Design review of an antibody Fv against a Pseudomonadota plasmid stabilization protein

Target sequence: MSHIKLSGRARGDIIQLYDFLAQFDLTVADNGNDAIIAGLEYLEAHPHSGAPVEDRPNVRKSIVAFGASGYLIFHKRYDKMDTNLIARIIHQKEWYDARTIGLAEEKIEEIQLN

Starting Fv: VH: QVQLQESGPGLVKPSETLSLTCTVSGFSIDYGFAHWVRQAPGKGLEWLGVIWVEERINYNTPFTSRLTISVDTSKNQFSLKLSSVTAADTAVYYCARKGYGGRYHWGQGTLVTVSS VL: EIVLTQSPDFQSVTPKEKVTITCRASQSVGTVLHWYQQKPDQSPKLLIKHASTLLSGIPSRFSGSGSGTDFTLTINSLEAEDAATYYCQQFVNFLWTFGQGTKLEIK

Structure prediction before any mutation:
Amino acid sequence: MSHIKLSGRARGDIIQLYDFLAQFDLTVADNGNDAIIAGLEYLEAHPHSGAPVEDRPNVRKSIVAFGASGYLIFHKRYDKMDTNLIARIIHQKEWYDARTIGLAEEKIEEIQLN
Amino acid sequence: QVQLQESGPGLVKPSETLSLTCTVSGFSIDYGFAHWVRQAPGKGLEWLGVIWVEERINYNTPFTSRLTISVDTSKNQFSLKLSSVTAADTAVYYCARKGYGGRYHWGQGTLVTVSS
Amino acid sequence: EIVLTQSPDFQSVTPKEKVTITCRASQSVGTVLHWYQQKPDQSPKLLIKHASTLLSGIPSRFSGSGSGTDFTLTINSLEAEDAATYYCQQFVNFLWTFGQGTKLEIK
């Protein structure tokens, strides 16, 4: 079985993304969480999926459609362990706004598998 | 493919602690919500609590003093402990977790009888 | 605590008839309400999420409606396999409450 392992930062990302929506609409927040879960399940079934990330050859990004924008799942594959480590889950607008001002790399941290 | 399986003692004495484990196979438990629900014989469903990714835990109010829910990601397991049990705690206990398409995967349930 | 009251508690129904089950919340839950089916000796199965969204694989004879405090589950042409107990469930603030259940039997 291919495994998903969340980094501590990615766990925080999921909670923060949910809480942001939940303050406005719990149905939208629940649907957003469902979309993230579906993206992670897709990655478990297709462990080599996703697009390369510029200047990060060991990192891939997977797109999760939701609403007008959706989310990006940043993940690193460890073939020997048959594991994808989830480094970050970021709203697409937040990611592309950060790239515009050159801060995107700071949102992806190198994470060790435990 | 995806399976949740409750396990633990089927018989617990009054005043003791009921301990159950939900073992998940077919996907990682690192994400999504995990719930515990029980059902007394011939009665309706009663929610006990939920645990999420960062050990964000919510308990049903009547159980807040007696109930502990936890996760062990290294074993792909969720756990429940209910202290100071009485005959009123006799029930089938289910674990449930969100999956693809907003579906919940449910265990088959395990009967716990509280009896002297 | 949000209390959900279902009606009726029990209904004996002829096949192919339309069945309506209601759920009333003690305070508004918006559309934050699910419907479950539970057959004897089986785990609950989610049928409808967010009051009206039918899950894939669930027969189209099932539908849900409502918002706020009043919700309805409808089975438009009852089949023998639909004999079960049905529960509404809300999840405001990560706290679940189930209705007391509605048992449907086939005549």

The site on the plasmid stabilization protein was mostly helical, bordered by a strand at I4 to L6. In the starting model, VH covered that strand, R11, the hydrophobic patches around I15 and I37, and several acidic side chains. VL lay mainly against the target from L26 to N31.

Binder residues are marked VH or VL, unmarked residues belong to the target, and numbering is sequential along each chain. All structures and binding changes were computed, and none was confirmed by measurement. Each mutant was built on the parent, the best design at that point.

Relative to the parent, VH V53T/K98Y made the Fv a poorer predicted binder. VH K98 had formed salt bridges with D30 and D34 and rested against I37, whereas the tyrosine engaged only D34, through packing and a hydrogen bond. VH T53 made closer contact with R11. Losing a positive charge beside two carboxylates was the likely cost, although neither swap was tested alone.

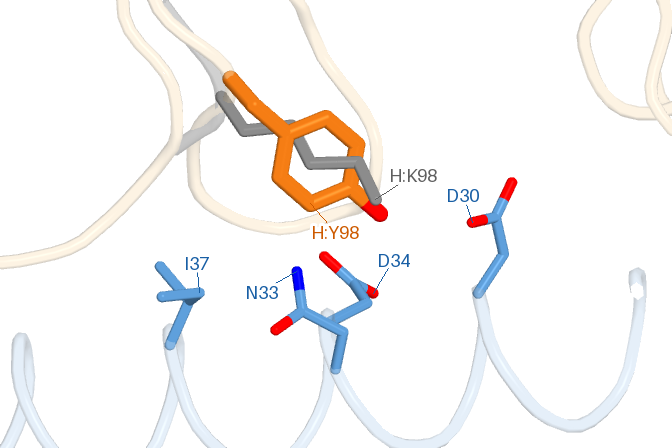
VH K98Y near target D30, D34 and I37, with the old side chain gray, the new one orange and target residues blue. Here and below, any dashes link polar atoms that lie close in one sampled model; the text follows the consensus of the predictions, so the two can differ.

Following VH D30R/W52I/E54H, the modelled complex showed impaired binding. Reversing the charge at VH 30 removed its salt bridge to R11. The broad ring of VH W52 had covered I14, I15 and Y18, while isoleucine only grazed I15. VH 54 stayed at the fringe of R11. Either the lost charge pair or the lost hydrophobic cover could explain the decline.

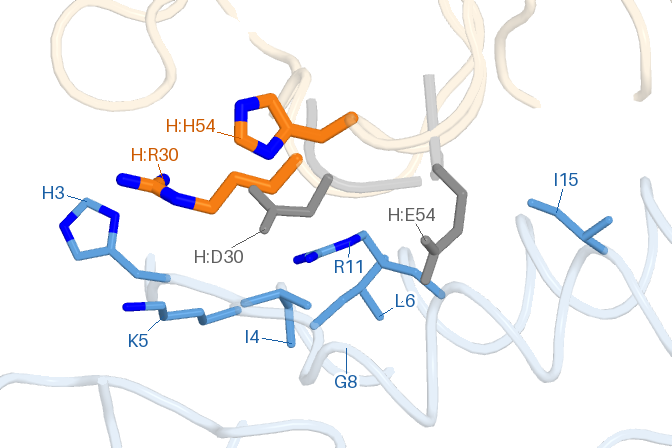
VH D30R and VH E54H with target K5, L6, R11 and I15.

VH S28L/R56H, if made, would be expected to compromise binding. VH S28 had hydrogen-bonded to E44 and the I4 backbone, and leucine gave up those bonds for a contact with target residue H3. Histidine at VH 56 lay against I15 but lost the arginine's salt bridge to D19. Both swaps traded polar bonds for packing, apparently at a net loss.

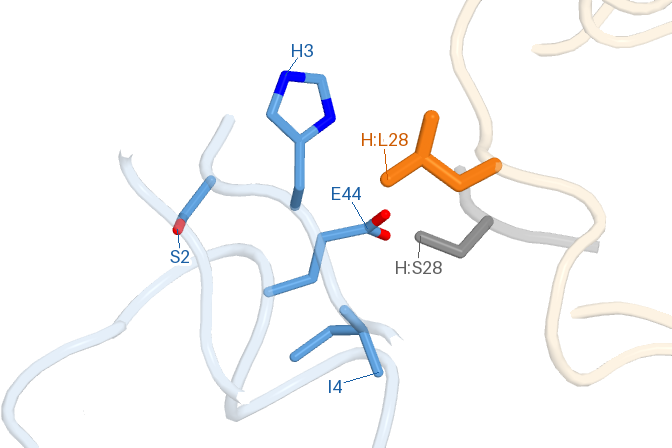
VH S28L beside target residues H3, I4 and E44.

Next came VL H34R, which tended to leave predicted binding alone. The histidine had no stable contact with the target, and the arginine only brushed D30, probably too loosely to benefit from the opposite charge. The swap was not kept.

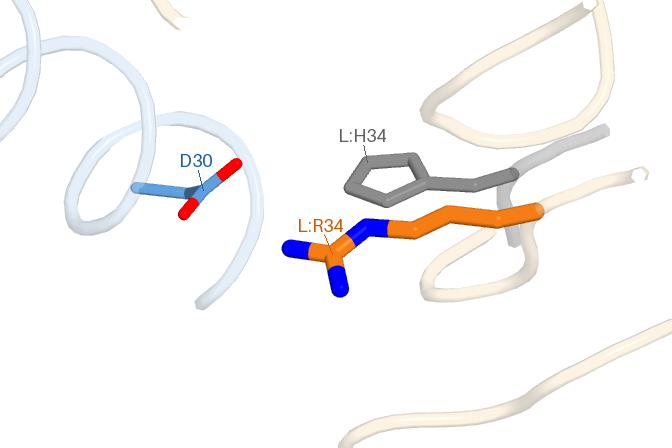
VL H34R and target D30.

Compared with the parent, VH R56L with VL K49N gave a poorer binder in the prediction. Neither new side chain held a contact, so the D19 salt bridge disappeared along with the lysine's faint contacts to N31 and D34. This second decline on replacing VH R56 suggested that its pairing with D19 mattered.

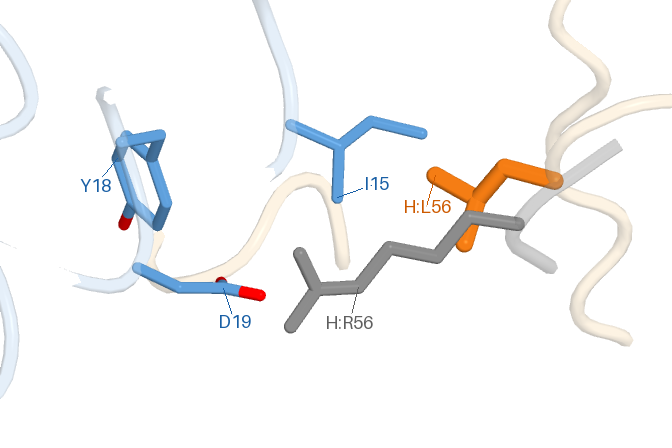
VH R56L with target I15, Y18 and D19.

After VH E54D with VL V32A/H50V, computed binding was severely impaired. In the parent, VL H50 had packed against T27 and D30 and hydrogen-bonded to D30 and N31, VL V32 had touched L26, and VH E54 had skimmed R11. The mutant could not be placed reliably on the target, so its contacts offered no explanation, though a valine side chain cannot make histidine's hydrogen bonds.

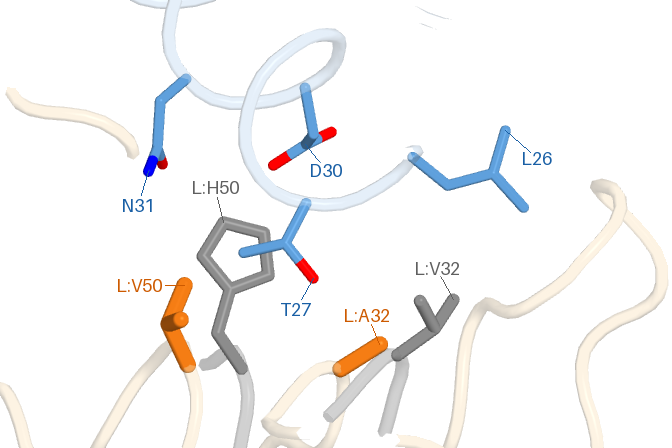
VL V32A/H50V with target L26, T27, D30 and N31.

If VH A34S/Y100S were made, the prediction was that binding would improve. Serine at VH 100 kept the tyrosine's contact with A38 and its backbone hydrogen bond to E41, and added a side-chain bond to E41. A short hydroxyl group may fit that carboxylate better. VH 34 had no lasting target contact in either form, but an indirect contribution remained possible. This mutant became the parent.

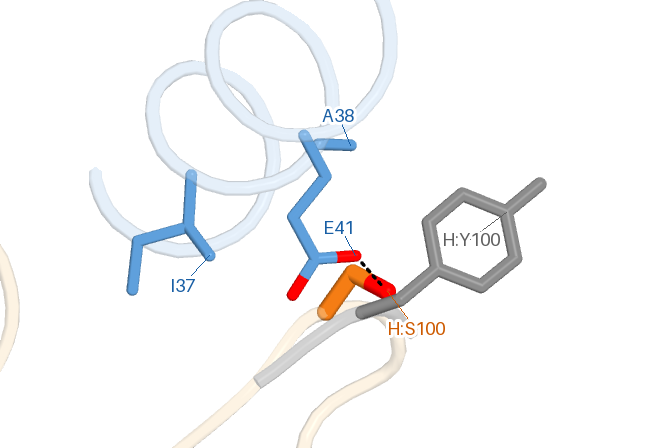
VH Y100S beside target I37, A38 and E41.

VH D30M/V53E/G99V tended to worsen predicted binding. In the new parent, VH D30 hydrogen-bonded to the L6 backbone, while methionine merely lay against K5 and L6. Glutamate at VH 53 kept the valine's contact with R11 but lost I15, and VH 99 remained marginal. The lost bond and the charge placed near a hydrophobic patch were both plausible causes.

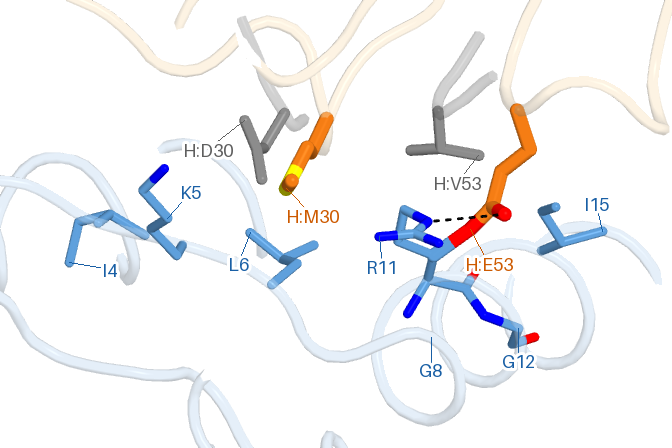
VH D30M/V53E with target K5, L6, R11 and I15.

Against the parent, VH S100I with VL H50L made a far poorer predicted binder. Isoleucine still touched E41 but lost both hydrogen bonds to it and the contact with A38. Leucine lost the histidine's bond to D30 and its packing on T27. Each swap took a polar partner from a target carboxylate, which probably outweighed the new backbone bonds from VL to T27 and Y18.

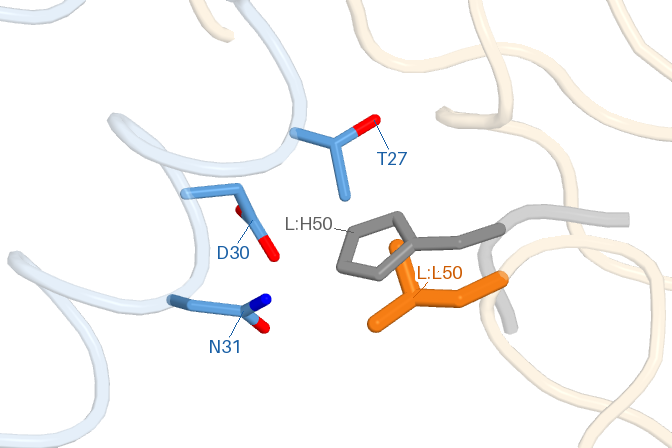
VL H50L with target T27, D30 and N31.

Following VH D30M with VL F91K/F94M, the complex showed greatly impaired binding in the model. VH 30 again lost its bond to L6, while VL M94 still reached Y18. VL K91 formed a salt bridge with target D30, where the phenylalanine had packed. That charge pair apparently could not make up for losing a hydrogen bond and two aromatic rings.

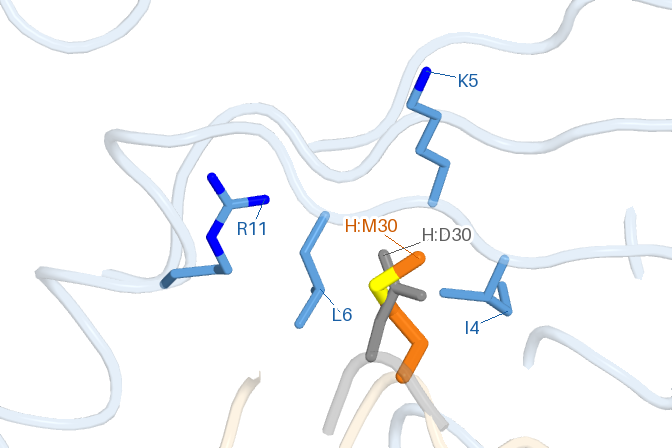
VH D30M beside target I4, K5, L6 and R11.

Made alone, VL V32A would be expected to leave binding about the same. Alanine still reached L26, so the valine's extra bulk seemed dispensable. In hindsight, this pointed toward VL H50V or VH E54D as the source of the earlier severe loss. The parent kept its valine.

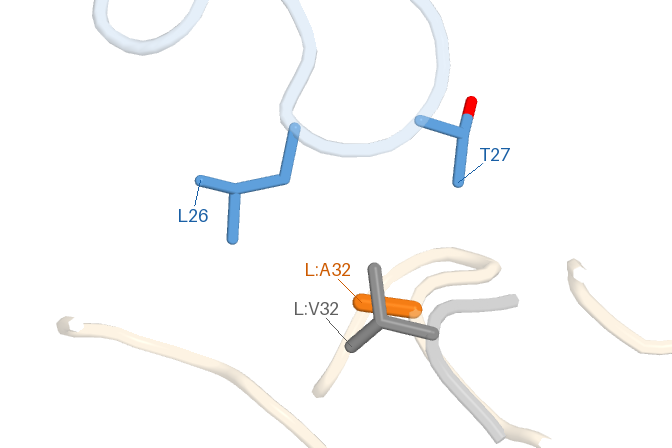
VL V32A with target L26 and T27.

Then came VH S28G/D30K/F33Y, which tended to weaken computed binding. Glycine kept the backbone bond to E44 but lost the one to I4, and lysine lost the bond to L6. The tyrosine gained a hydrogen bond to N33 and packed against N33 and I37, seemingly too little to offset the looser hold on the strand.

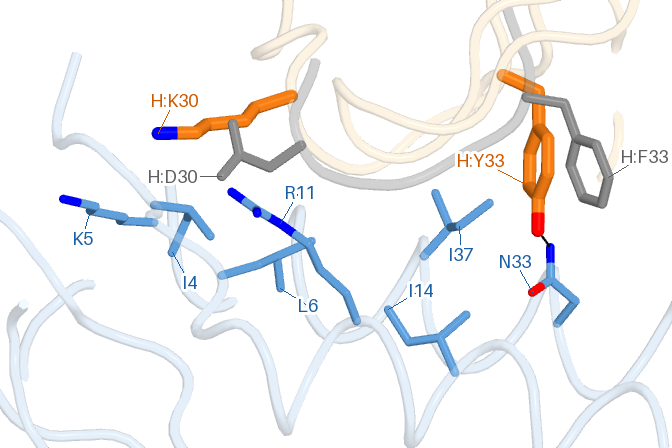
VH D30K/F33Y with target L6, R11, N33 and I37.

Relative to the parent, VH D30E/G32A with VL T31K made a better predicted binder. Glutamate, one methylene longer than aspartate, held the L6 backbone bond while also forming a salt bridge with R11 and packing against K5 and L6. VH A32 had no steady contact, and VL K31 lost the threonine's bond to T27. The longer acid was the likeliest source of the gain, though it was not isolated. All three swaps were carried forward.

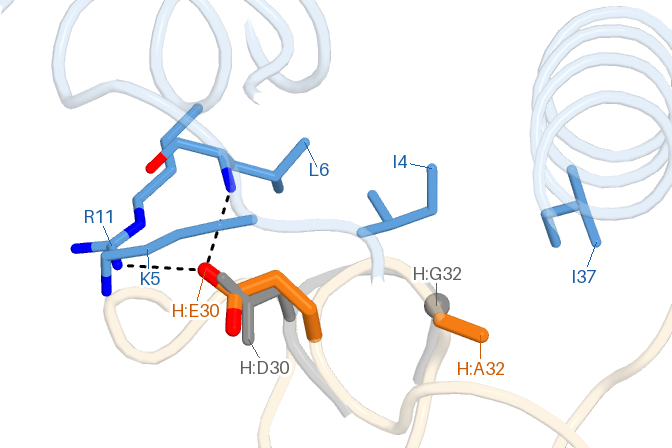
VH D30E/G32A with target K5, L6, R11 and I37.

After VH S28R/E55D with VL V32Q, modelled binding was much weaker, and the Fv shifted on the target. VH 28 lost its backbone bond to E44, VH 55 lost R11, and the unchanged VH E30 lost K5 and its bond to L6. VL Q32 still touched L26. A bulky arginine beside the strand may have prompted the shift, but the three effects could not be separated.

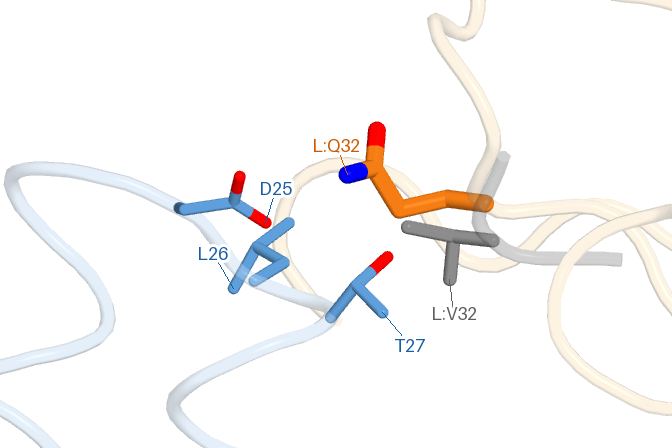
VL V32Q beside target D25, L26 and T27.

If VL W96Y were made, binding would be expected to improve. Neither aromatic residue held a target contact, so no direct interaction explained the gain. Elsewhere, VH W52 picked up N33 and VH S100 picked up I37, while VH Y31 and VH K98 lost packing on E44 and I37, respectively. The smaller ring may have let neighbouring loops settle differently. This mutant became the parent.

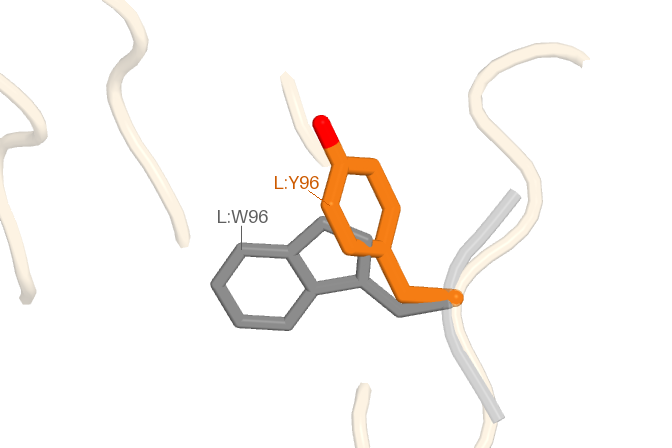
VL W96Y, with no target residue near enough to be drawn.

VH E54L/E55I tended to leave predicted binding where it was. Leucine exchanged a salt bridge to R11 for packing, and isoleucine kept the contacts with R11 and I15. With VH E30 also paired to R11, a second acid may have been dispensable. The parent was retained.

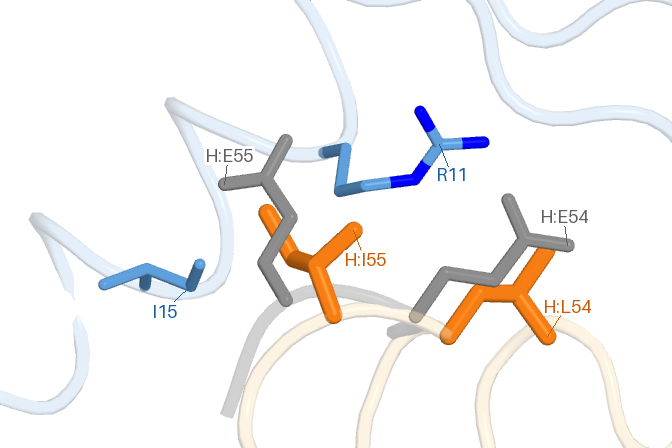
VH E54L/E55I with target R11 and I15.

The best design carried VH D30E/G32A/A34S/Y100S and VL T31K/W96Y. Its interface was modelled with confidence, and its predicted binding was far better than that of the starting Fv.

Final Fv: VH: QVQLQESGPGLVKPSETLSLTCTVSGFSIEYAFSHWVRQAPGKGLEWLGVIWVEERINYNTPFTSRLTISVDTSKNQFSLKLSSVTAADTAVYYCARKGSGGRYHWGQGTLVTVSS VL: EIVLTQSPDFQSVTPKEKVTITCRASQSVGKVLHWYQQKPDQSPKLLIKHASTLLSGIPSRFSGSGSGTDFTLTINSLEAEDAATYYCQQFVNFLYTFGQGTKLEIK

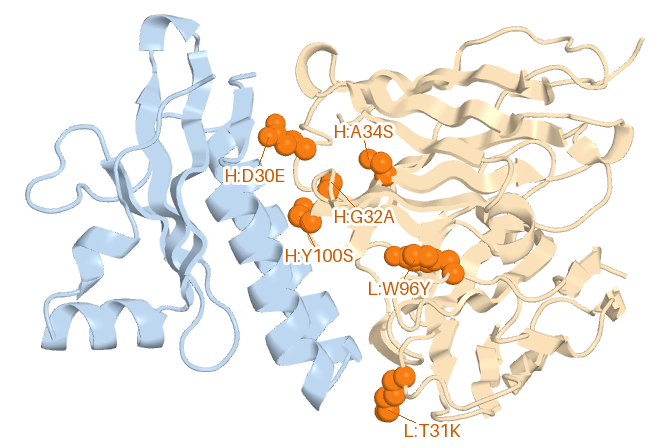
The final complex, with the target pale blue, the binder pale orange and side chains that differ from the start as orange spheres.

Overall, the predictions favored charged or polar partners for the target's acids: VH R56 for D19, VH K98 for D30 and D34, VL H50 for D30, and VH R97 and the small hydroxyl of VH S100 for E41. Along the strand, they favored serine at VH 28 and an acid at VH 30 long enough to reach both L6 and R11. Aromatic residues supplied much of the packing, with VH Y31 against I4, I37 and L40, VH W52 across I14, I15 and Y18, and VL F91 and VL F94 on D30 and Y18. Away from direct contact, tyrosine was preferred to tryptophan at VL 96.

The models tolerated alanine at VL 32, arginine at VL 34 and a hydrophobic pair at VH 54 and 55. They argued against bulk at VH 28, basic or nonpolar residues at VH 30, aliphatic residues at VL 50 or VH 100, and removal of VH W52, VH R56, VH K98 or the two VL phenylalanines. These cautions all came from combined swaps, so the share owed to each position remains an inference.